Client: The target is an NTF2-related export protein from Protostomia.

Target sequence: MNPNFQNIGTAFTTAYYQAFDSCANGDERGVKISQFYHPDALLIFEDDQKQGKEAICEKIRSLPFQQVQHVITKTDCQPTLDGGVLIMVLGQLQADQDKPLGFSHVFQLRPEAGGTFFIMHEIFRLAVFNFAA

Starting minibinder: GKSKKEKEKEKEKKRQKYIKKAKELLEKMEKAKTKKERDELYHKFIFLKFEFLALFGENVMDYLDEEYKEIFEKALKEQ

This is the structural model for those sequences.
Amino acid sequence: MNPNFQNIGTAFTTAYYQAFDSCANGDERGVKISQFYHPDALLIFEDDQKQGKEAICEKIRSLPFQQVQHVITKTDCQPTLDGGVLIMVLGQLQADQDKPLGFSHVFQLRPEAGGTFFIMHEIFRLAVFNFAA
Amino acid sequence: GKSKKEKEKEKEKKRQKYIKKAKELLEKMEKAKTKKERDELYHKFIFLKFEFLALFGENVMDYLDEEYKEIFEKALKEQ
């Protein structure tokens, strides 16, 4: 297990949303954010499932907003057996001028040669309670 | 409008700025007198590595001489 998991997880989380939120449009976002993904990464985005870095990049590029801001309320990190990091994020986001929405976001980072980490697994969910009724 | 050549020149200038910042962080880390200061600089360096990856698709460590890599490895072992 990587004893440095907390630094890696928190630094990644900060860098990820800074990169995500600094983009002017979906095309820029897709290119920049794609750099964080392993070629074989898996994404669950609500009920949409994507396999592979290119499919994930297209999903990010096609998100129905130009600007977004994430505000993080909690980040939890755990080391994984492969020397990676499991990350759970809770927060709120505002897409364009829409009302803010709560979200939860899970990343599993894997180490690669040269000491770089890439997203291997990702789950994103808006925190909505429509099914609670 | 900027040409493709001008955009690549600006990108290279930006890459060199980040490499310089990476070296500066490691130099400060080597000179730091307290563990708290070294830990804060270490975190900033890890963050810079992810920034560099997002901007360039590259590992900033590949641009550093062995003396800088040794500073990083020493700090890593301290964590």
């Amino acid at each position: 297990m990587n004893p440095n998991f907390q630094n890696i997880g928190t630094a990644f989380t900060t860098a990820y949303y800074q990169a995500f939120d600094s983009c002017a449009n979906g095309d820029e976002r897709g290119v920049k954010i794609s750099q964080f993904y392993h070629p074989d990464a898996l994404l669950i985005f609500e009920d949409d499932q994507k396999q592979g870095k290119e499919a994930i990049c297209e999903k990010i590029r096609s998100l129905p907003f130009q600007q977004v801001q994430h505000v993080i309320t909690k980040t939890d990190c755990q080391p994984t057996l492969d020397g990676g990091v499991l990350i759970m994020v809770l927060g709120q986001l505002q897409a364009d001028q829409d009302k803010p929405l709560g979200f939860s976001h899970v990343f599993q980072l894997r180490p690669e040669a040269g000491g770089t980490f890439f997203i291997m697994h990702e789950i994103f969910r808006l925190a909505v309670f429509n099914f609670a009724a | 409008g900027k040409s493709k050549k001008e955009k690549e020149k600006e990108k290279e200038k930006k890459r060199q700025k980040y490499i310089k910042k990476a070296k500066e962080l490691l130099e400060k880390m080597e000179k730091a007198k307290t563990k708290k200061e070294r830990d804060e600089l270490y975190h900033k360096f890890i963050f810079l590595k992810f920034e560099f990856l997002a901007l360039f698709g590259e590992n900033v460590m590949d641009y550093l001489d062995e003396e800088y890599k040794e500073i990083f490895e020493k700090a890593l072992k301290e964590q």

Every structure and outcome here is a computed prediction, not an experimental measurement.

Trial 1 makes K49→R + F50→Y + A54→L + N59→H in the binder. What did those residues touch?

Consultant: K49 hydrogen-bonds to target G115, and N59 to target G114 and T116. F50 nestles among target I8, A11, F12, A15, F36 and F117, and A54 meets target F36. The variant underperforms badly in silico, with no reliable binding mode. Crowding of that hydrophobic patch is one possible cause.

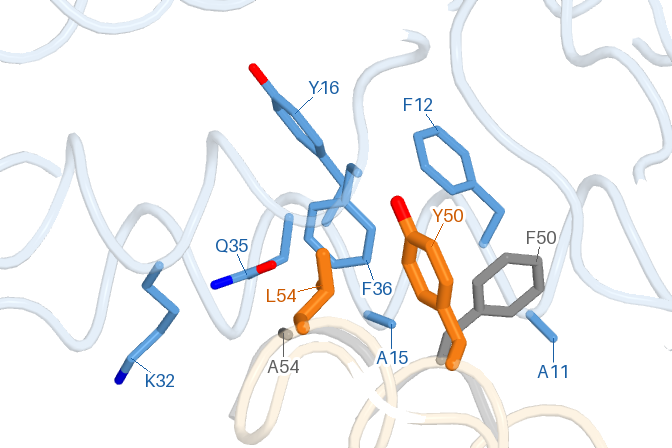
F50→Y + A54→L overlaid on the earlier pose near target F12 and F36, with old side chains gray, new ones orange and target residues blue. In every panel, a dashed line is a polar contact in that particular model; the discussion ignores those that don't recur across predictions.

Client: Trial 2 is I46→V + K49→A + L55→E + G57→V.

Consultant: I46 rests on target A11, K49 bonds to target G115, and L55 and G57 graze target K32 and Q35, respectively. This underperforms the start by far in silico, with no dependable placement. Shortening two contacting side chains may contribute.

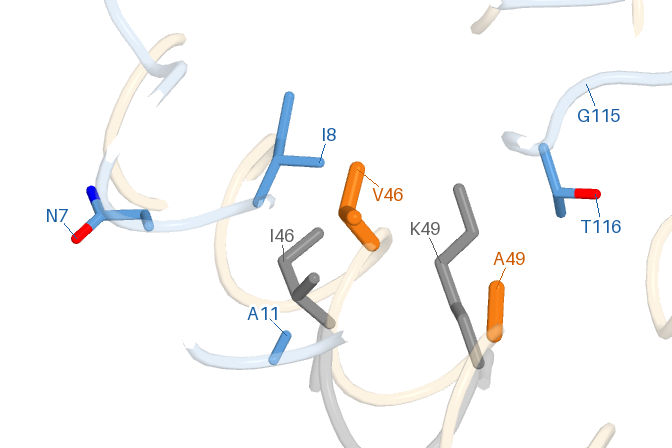
I46→V + K49→A near target A11 and G115.

Client: What about Y42→F + L53→Q in trial 3?

Consultant: Y42 lies against target N4 and N7, hydrogen-bonding to N4, while L53 contacts target Q35 and F118. The pair outperforms the start in silico and becomes the current lead. F42 keeps the packing, and Q53 touches target F36 and bonds to the backbone of target Q35 and F117. Its amide plausibly satisfies polar groups that leucine cannot, offsetting the bonds lost from binder positions 42 and 79, though neither substitution is tested alone.

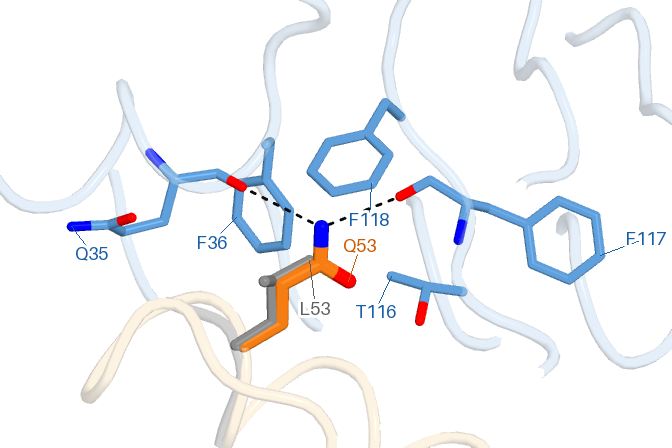
L53→Q beside target Q35, F36 and F117.

Client: Trial 4 brings F42→L + F50→W + Q53→P + N59→H.

Consultant: F42 covers target N4 and N7, F50 fills the hydrophobic patch, Q53 bonds to the target backbone, and N59 to target G114 and T116. In silico it underperforms the current lead heavily, and its position is uncertain. Proline may distort the binder's second helix, and tryptophan may be too large.

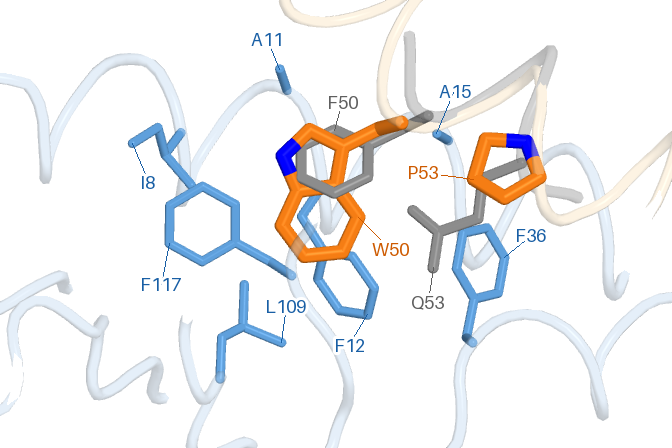
F50→W + Q53→P overlaid on the earlier pose near target F12, F36 and F117.

Client: And trial 5, E51→L + Q53→L?

Consultant: E51 hydrogen-bonds to target Q18, and Q53 to target Q35 and F117. The result underperforms by a wide margin in silico. L51 touches target A15, and L53 meets target Q35, F36 and F118. The inference is that greasy contact does not replace those hydrogen bonds.

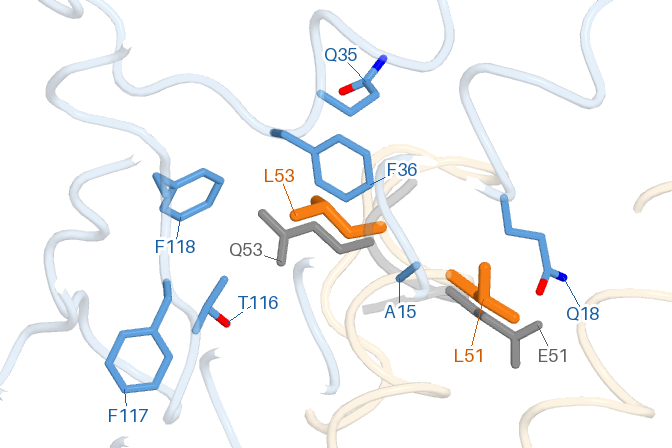
E51→L + Q53→L near target Q18, Q35 and F117.

Client: Trial 6 tries E51→Y + Q79→Y.

Consultant: E51 has its bond to target Q18, and Q79 leans on target N4. This underperforms in silico. Y51 lies against target Q18 and A19, and Y79 contacts target N4 and bonds to target N7. Losing the glutamate's bond may again outweigh added contact.

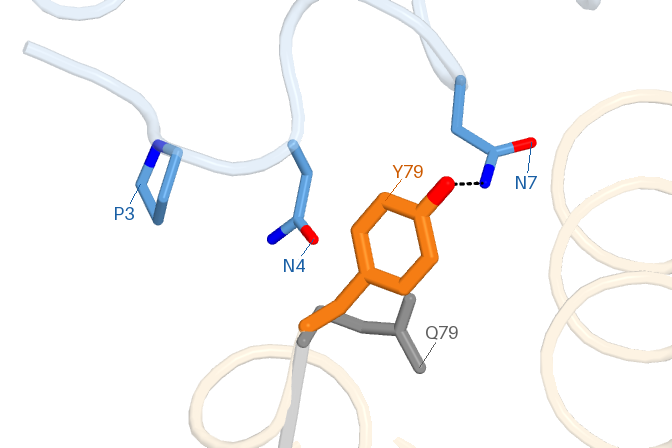
Q79→Y beside target P3, N4 and N7.

Client: How does I46→L + F50→D fare in trial 7?

Consultant: Both old residues touch target A11, with F50 extending into the hydrophobic patch. The variant underperforms severely in silico and finds no credible pose. Burying aspartate's charge among nonpolar side chains is the likely problem.

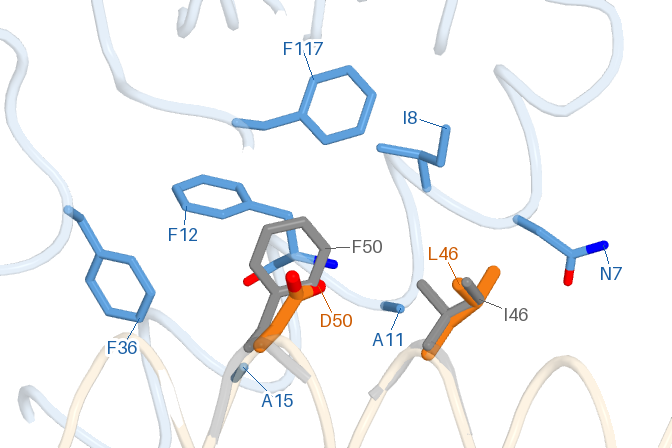
I46→L + F50→D overlaid on the earlier pose near target A11, F12 and F36.

Client: Trial 8 pairs F50→Y + L55→I.

Consultant: F50 sits in the patch, and L55 only brushes target K32. In silico the pair underperforms greatly, without a trustworthy pose. Tyrosine's hydroxyl may lack room or a partner, though isoleucine could also matter.

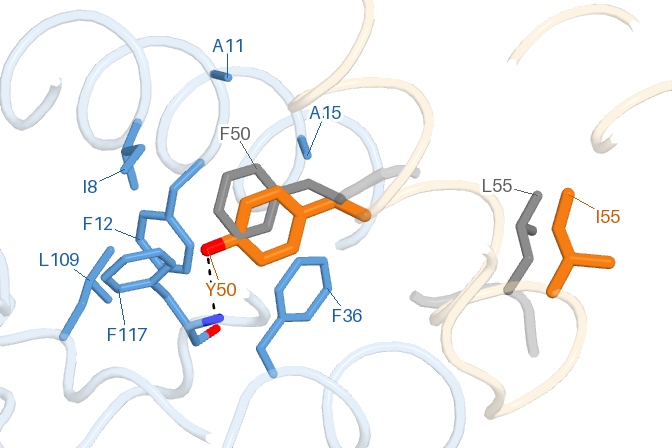
F50→Y + L55→I near target F12, F36 and F117.

Client: And F50→L + L55→V in trial 9?

Consultant: These replace the same ring in the patch and the same light touch on target K32. It underperforms by a large margin in silico. L50 contacts target A11, F12, A15 and F36 but misses I8 and F117, and V55 makes no lasting contact. Leucine probably fills the patch less completely.

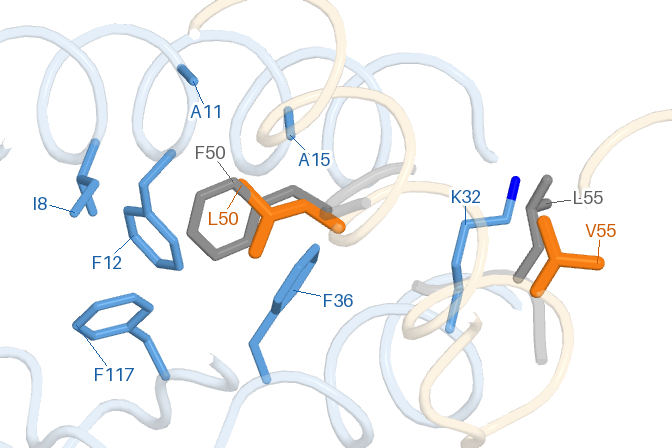
F50→L + L55→V near target I8, F12, K32 and F117.

Client: Trial 10 combines F47→Y + K49→M + F72→Y + K77→N.

Consultant: F47 lies on target T14 and A15, and K49 bonds to target G115. F72 and K77, in the third helix, have no persistent target contact. This design outperforms the current lead in silico and replaces it, carrying all four substitutions forward.

Y47 keeps its packing and hydrogen-bonds to target Q18. M49 rests on target T116, Y72 bonds to the backbone of target G115, and N77 skims target P3 and N4. Binder Q53 gains a bond to target T116 as N59 loses one, and binder D39 gains a backbone bond to target N7. Both new hydroxyls plausibly help by finding polar partners, but no substitution can be credited alone.

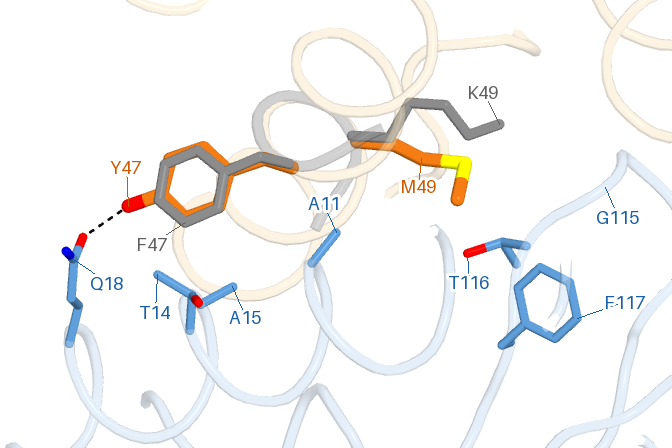
F47→Y + K49→M near target T14, Q18, G115 and T116.

Client: What happens with Y47→F + F50→L in trial 11?

Consultant: Y47 bonds to target Q18, and F50 spans the patch. The variant underperforms the current lead in silico. F47 still packs but loses the bond, and L50 reaches only target F12, A15 and F36. Either loss could be responsible.

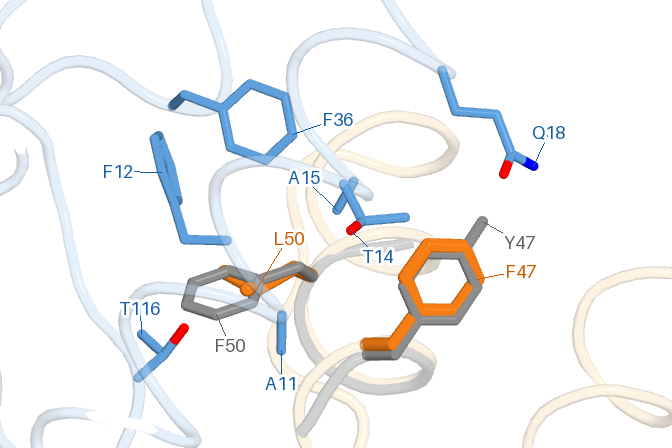
Y47→F + F50→L near target F12, Q18 and F36.

Client: Trial 12 is H43→Y + F50→V.

Consultant: H43 bonds to target N7 and touches target T10 and A11, while F50 occupies the patch. In silico this underperforms sharply. Y43 bonds to target T14 instead, V50 misses target I8, A11 and F117, and binder Q53 loses its bonds to target T116 and F117. The helix seems less well seated.

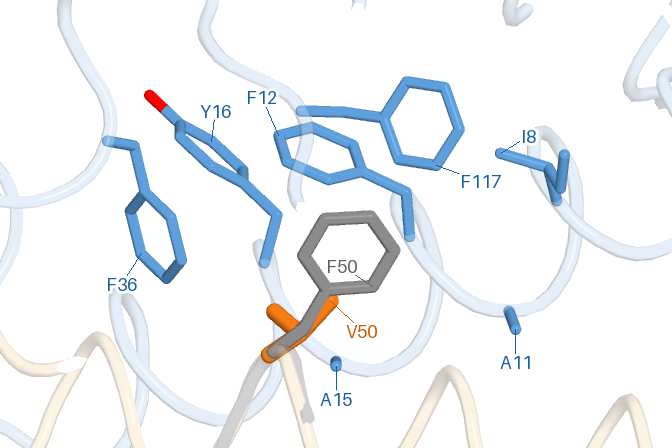
F50→V among target I8, F12, F36 and F117.

Client: And trial 13, A54→Q + G57→L?

Consultant: A54 touches target F36, and the loop residue G57 grazes target Q35. It underperforms drastically in silico. Q54 bonds to target Q69, outside the usual site, L57 has no stable contact, and bonds to target N7 disappear. This suggests that the larger side chains displace the binder.

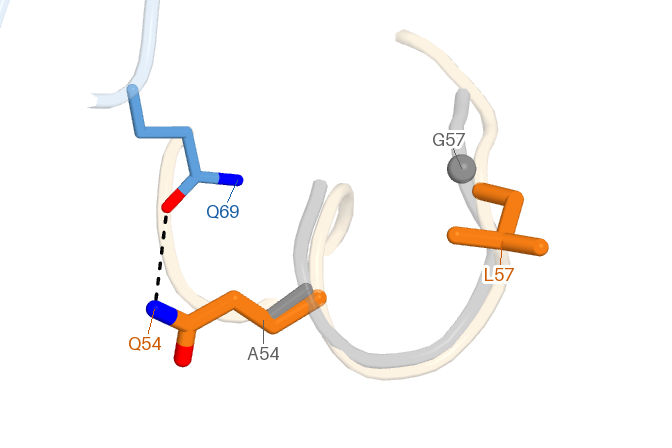
A54→Q + G57→L near target Q69, with the earlier binder overlaid on the new pose.

Client: Trial 14 makes H43→N + I46→K + F50→I + N59→F.

Consultant: H43 bonds to target N7, I46 contacts target I8 and A11, F50 fills the patch, and N59 bonds to target G114. The combination underperforms by far in silico, with no convincing placement. Putting lysine against nonpolar residues is one of several plausible causes.

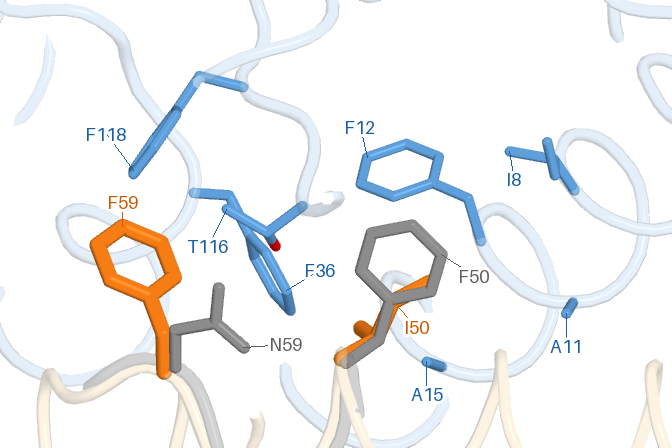
F50→I + N59→F overlaid on the earlier pose near target F12, F36 and T116.

Client: What of M49→W + Q79→Y in trial 15?

Consultant: M49 rests on target T116, and Q79 hardly reaches target P3. This underperforms heavily in silico. W49 contacts target G115 and T116, Y79 skims target P3 and N4, and binder D39 and H43 lose their bonds to target N7. The bulky indole may shift the helix.

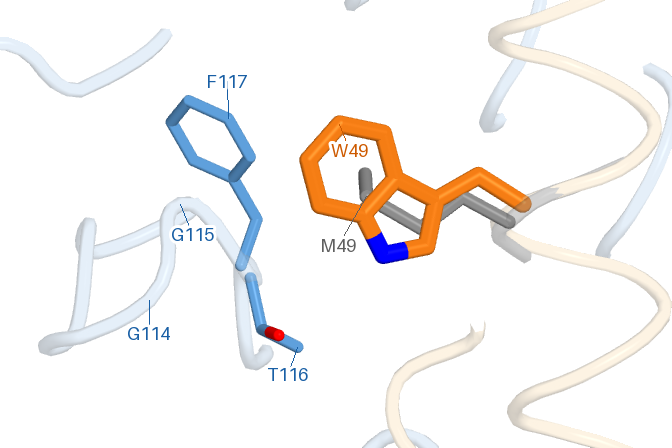
M49→W beside target G115 and T116.

Client: Trial 16 has F50→V + A54→Q + N59→T + N77→F.

Consultant: F50 and A54 both meet target F36, N59 bonds to target G114, and N77 brushes target P3 and N4. In silico it underperforms severely, and no pose is dependable. Valine may underfill the patch while glutamine crowds its edge.

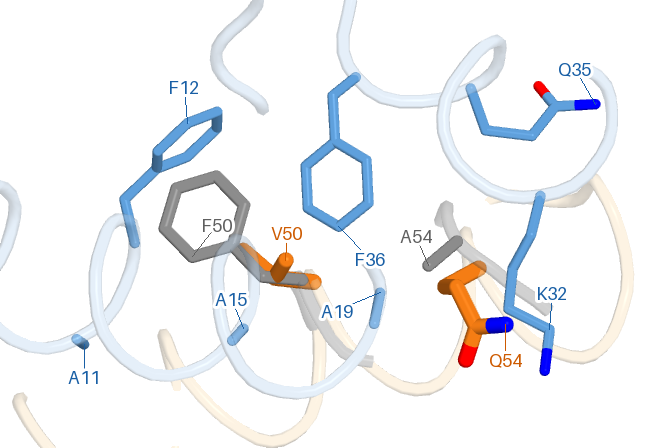
F50→V + A54→Q near target F12, A15 and F36.

Client: How about D39→E + F42→E + A54→M + E78→S in trial 17?

Consultant: D39 and E78 bond through their backbones to target N7 and N4, respectively. F42 covers target N4, N7 and I8, and A54 touches target F36. The variant underperforms in silico. E39 keeps its bond and M54 adds target A19 and K32, but E42 makes only glancing contact, and binder positions 75, 76 and 78 lose their bonds to target N4. Loosening at that end probably outweighs the methionine's gains.

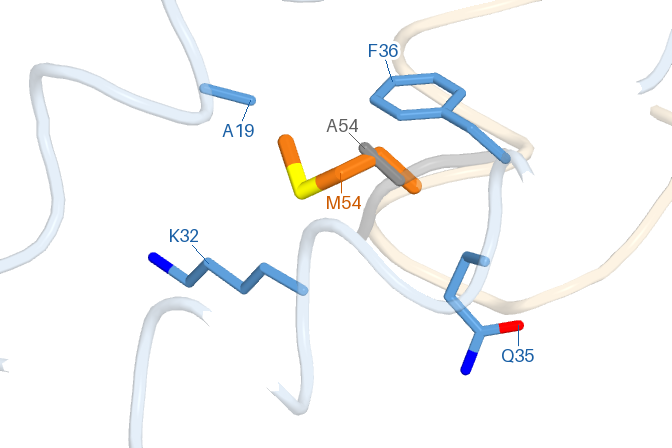
A54→M near target A19, K32 and F36.

Client: Trial 18 is F50→A + A75→L.

Consultant: F50 sits in the patch, and A75's backbone bonds to target N4. The pair underperforms in silico. L75 keeps that bond, while A50 scarcely reaches target F12, A15 and F36, likely leaving a cavity. The contacts do not explain why this costs less than the valine variants.

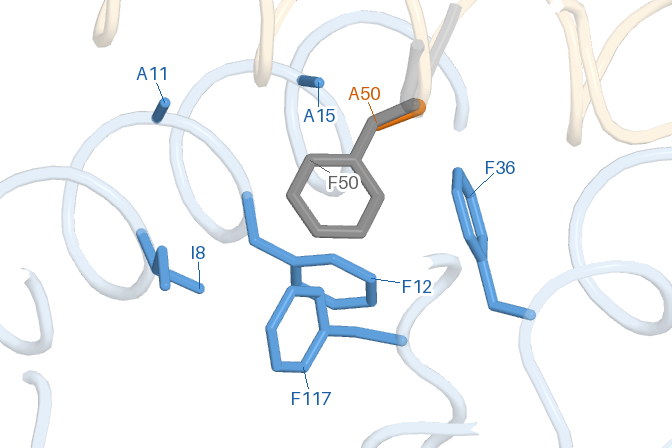
F50→A among target F12, A15 and F36.

Client: Which design comes out best overall?

Consultant: The one from trial 10, carrying Y42→F + F47→Y + K49→M + L53→Q + F72→Y + K77→N. It far outperforms the start in silico, with a confidently predicted interface.

Final sequence: GKSKKEKEKEKEKKRQKYIKKAKELLEKMEKAKTKKERDELFHKFIYLMFEFQALFGENVMDYLDEEYKEIYEKALNEQ

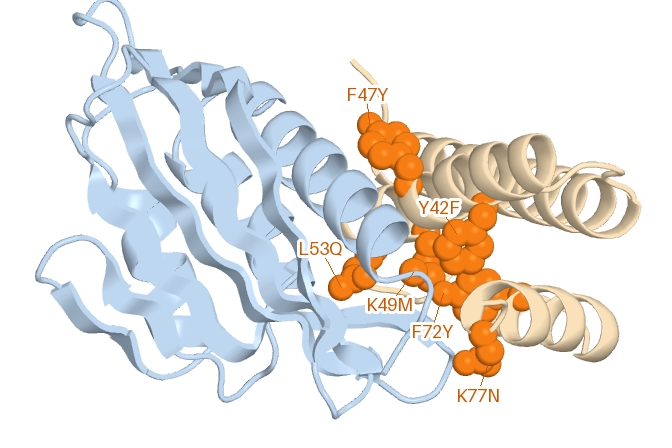
The whole final complex, with the target pale blue, the binder pale orange and side chains that differ from the start as orange spheres.

Client: So what does this target want from a binder?

Consultant: The predictions favor a hydrophobic center ringed by hydrogen bonds, mostly on the binder's second helix. Phenylalanine at binder position 50 fills the patch formed by target I8, A11, F12, F36 and F117. Every variant replacing it underperforms in silico, though always alongside other substitutions. Binder F42, I46, M49 and a small A54 supply the surrounding nonpolar contact.

At the rim, they favor side chains with a polar partner in reach: binder H43 for target N7, Y47 and E51 for target Q18, Q53 for target Q35, T116 and F117, and N59 and Y72 for the backbone of target G114 and G115. The backbone of the binder's tail holds target N4.

They argue against charge at binder positions 42, 46 and 50, a smaller, larger or hydroxyl-bearing residue at 50, extra bulk at 49 and 54, proline within the helix, and trading the rim's hydrogen bonds for greasy contact.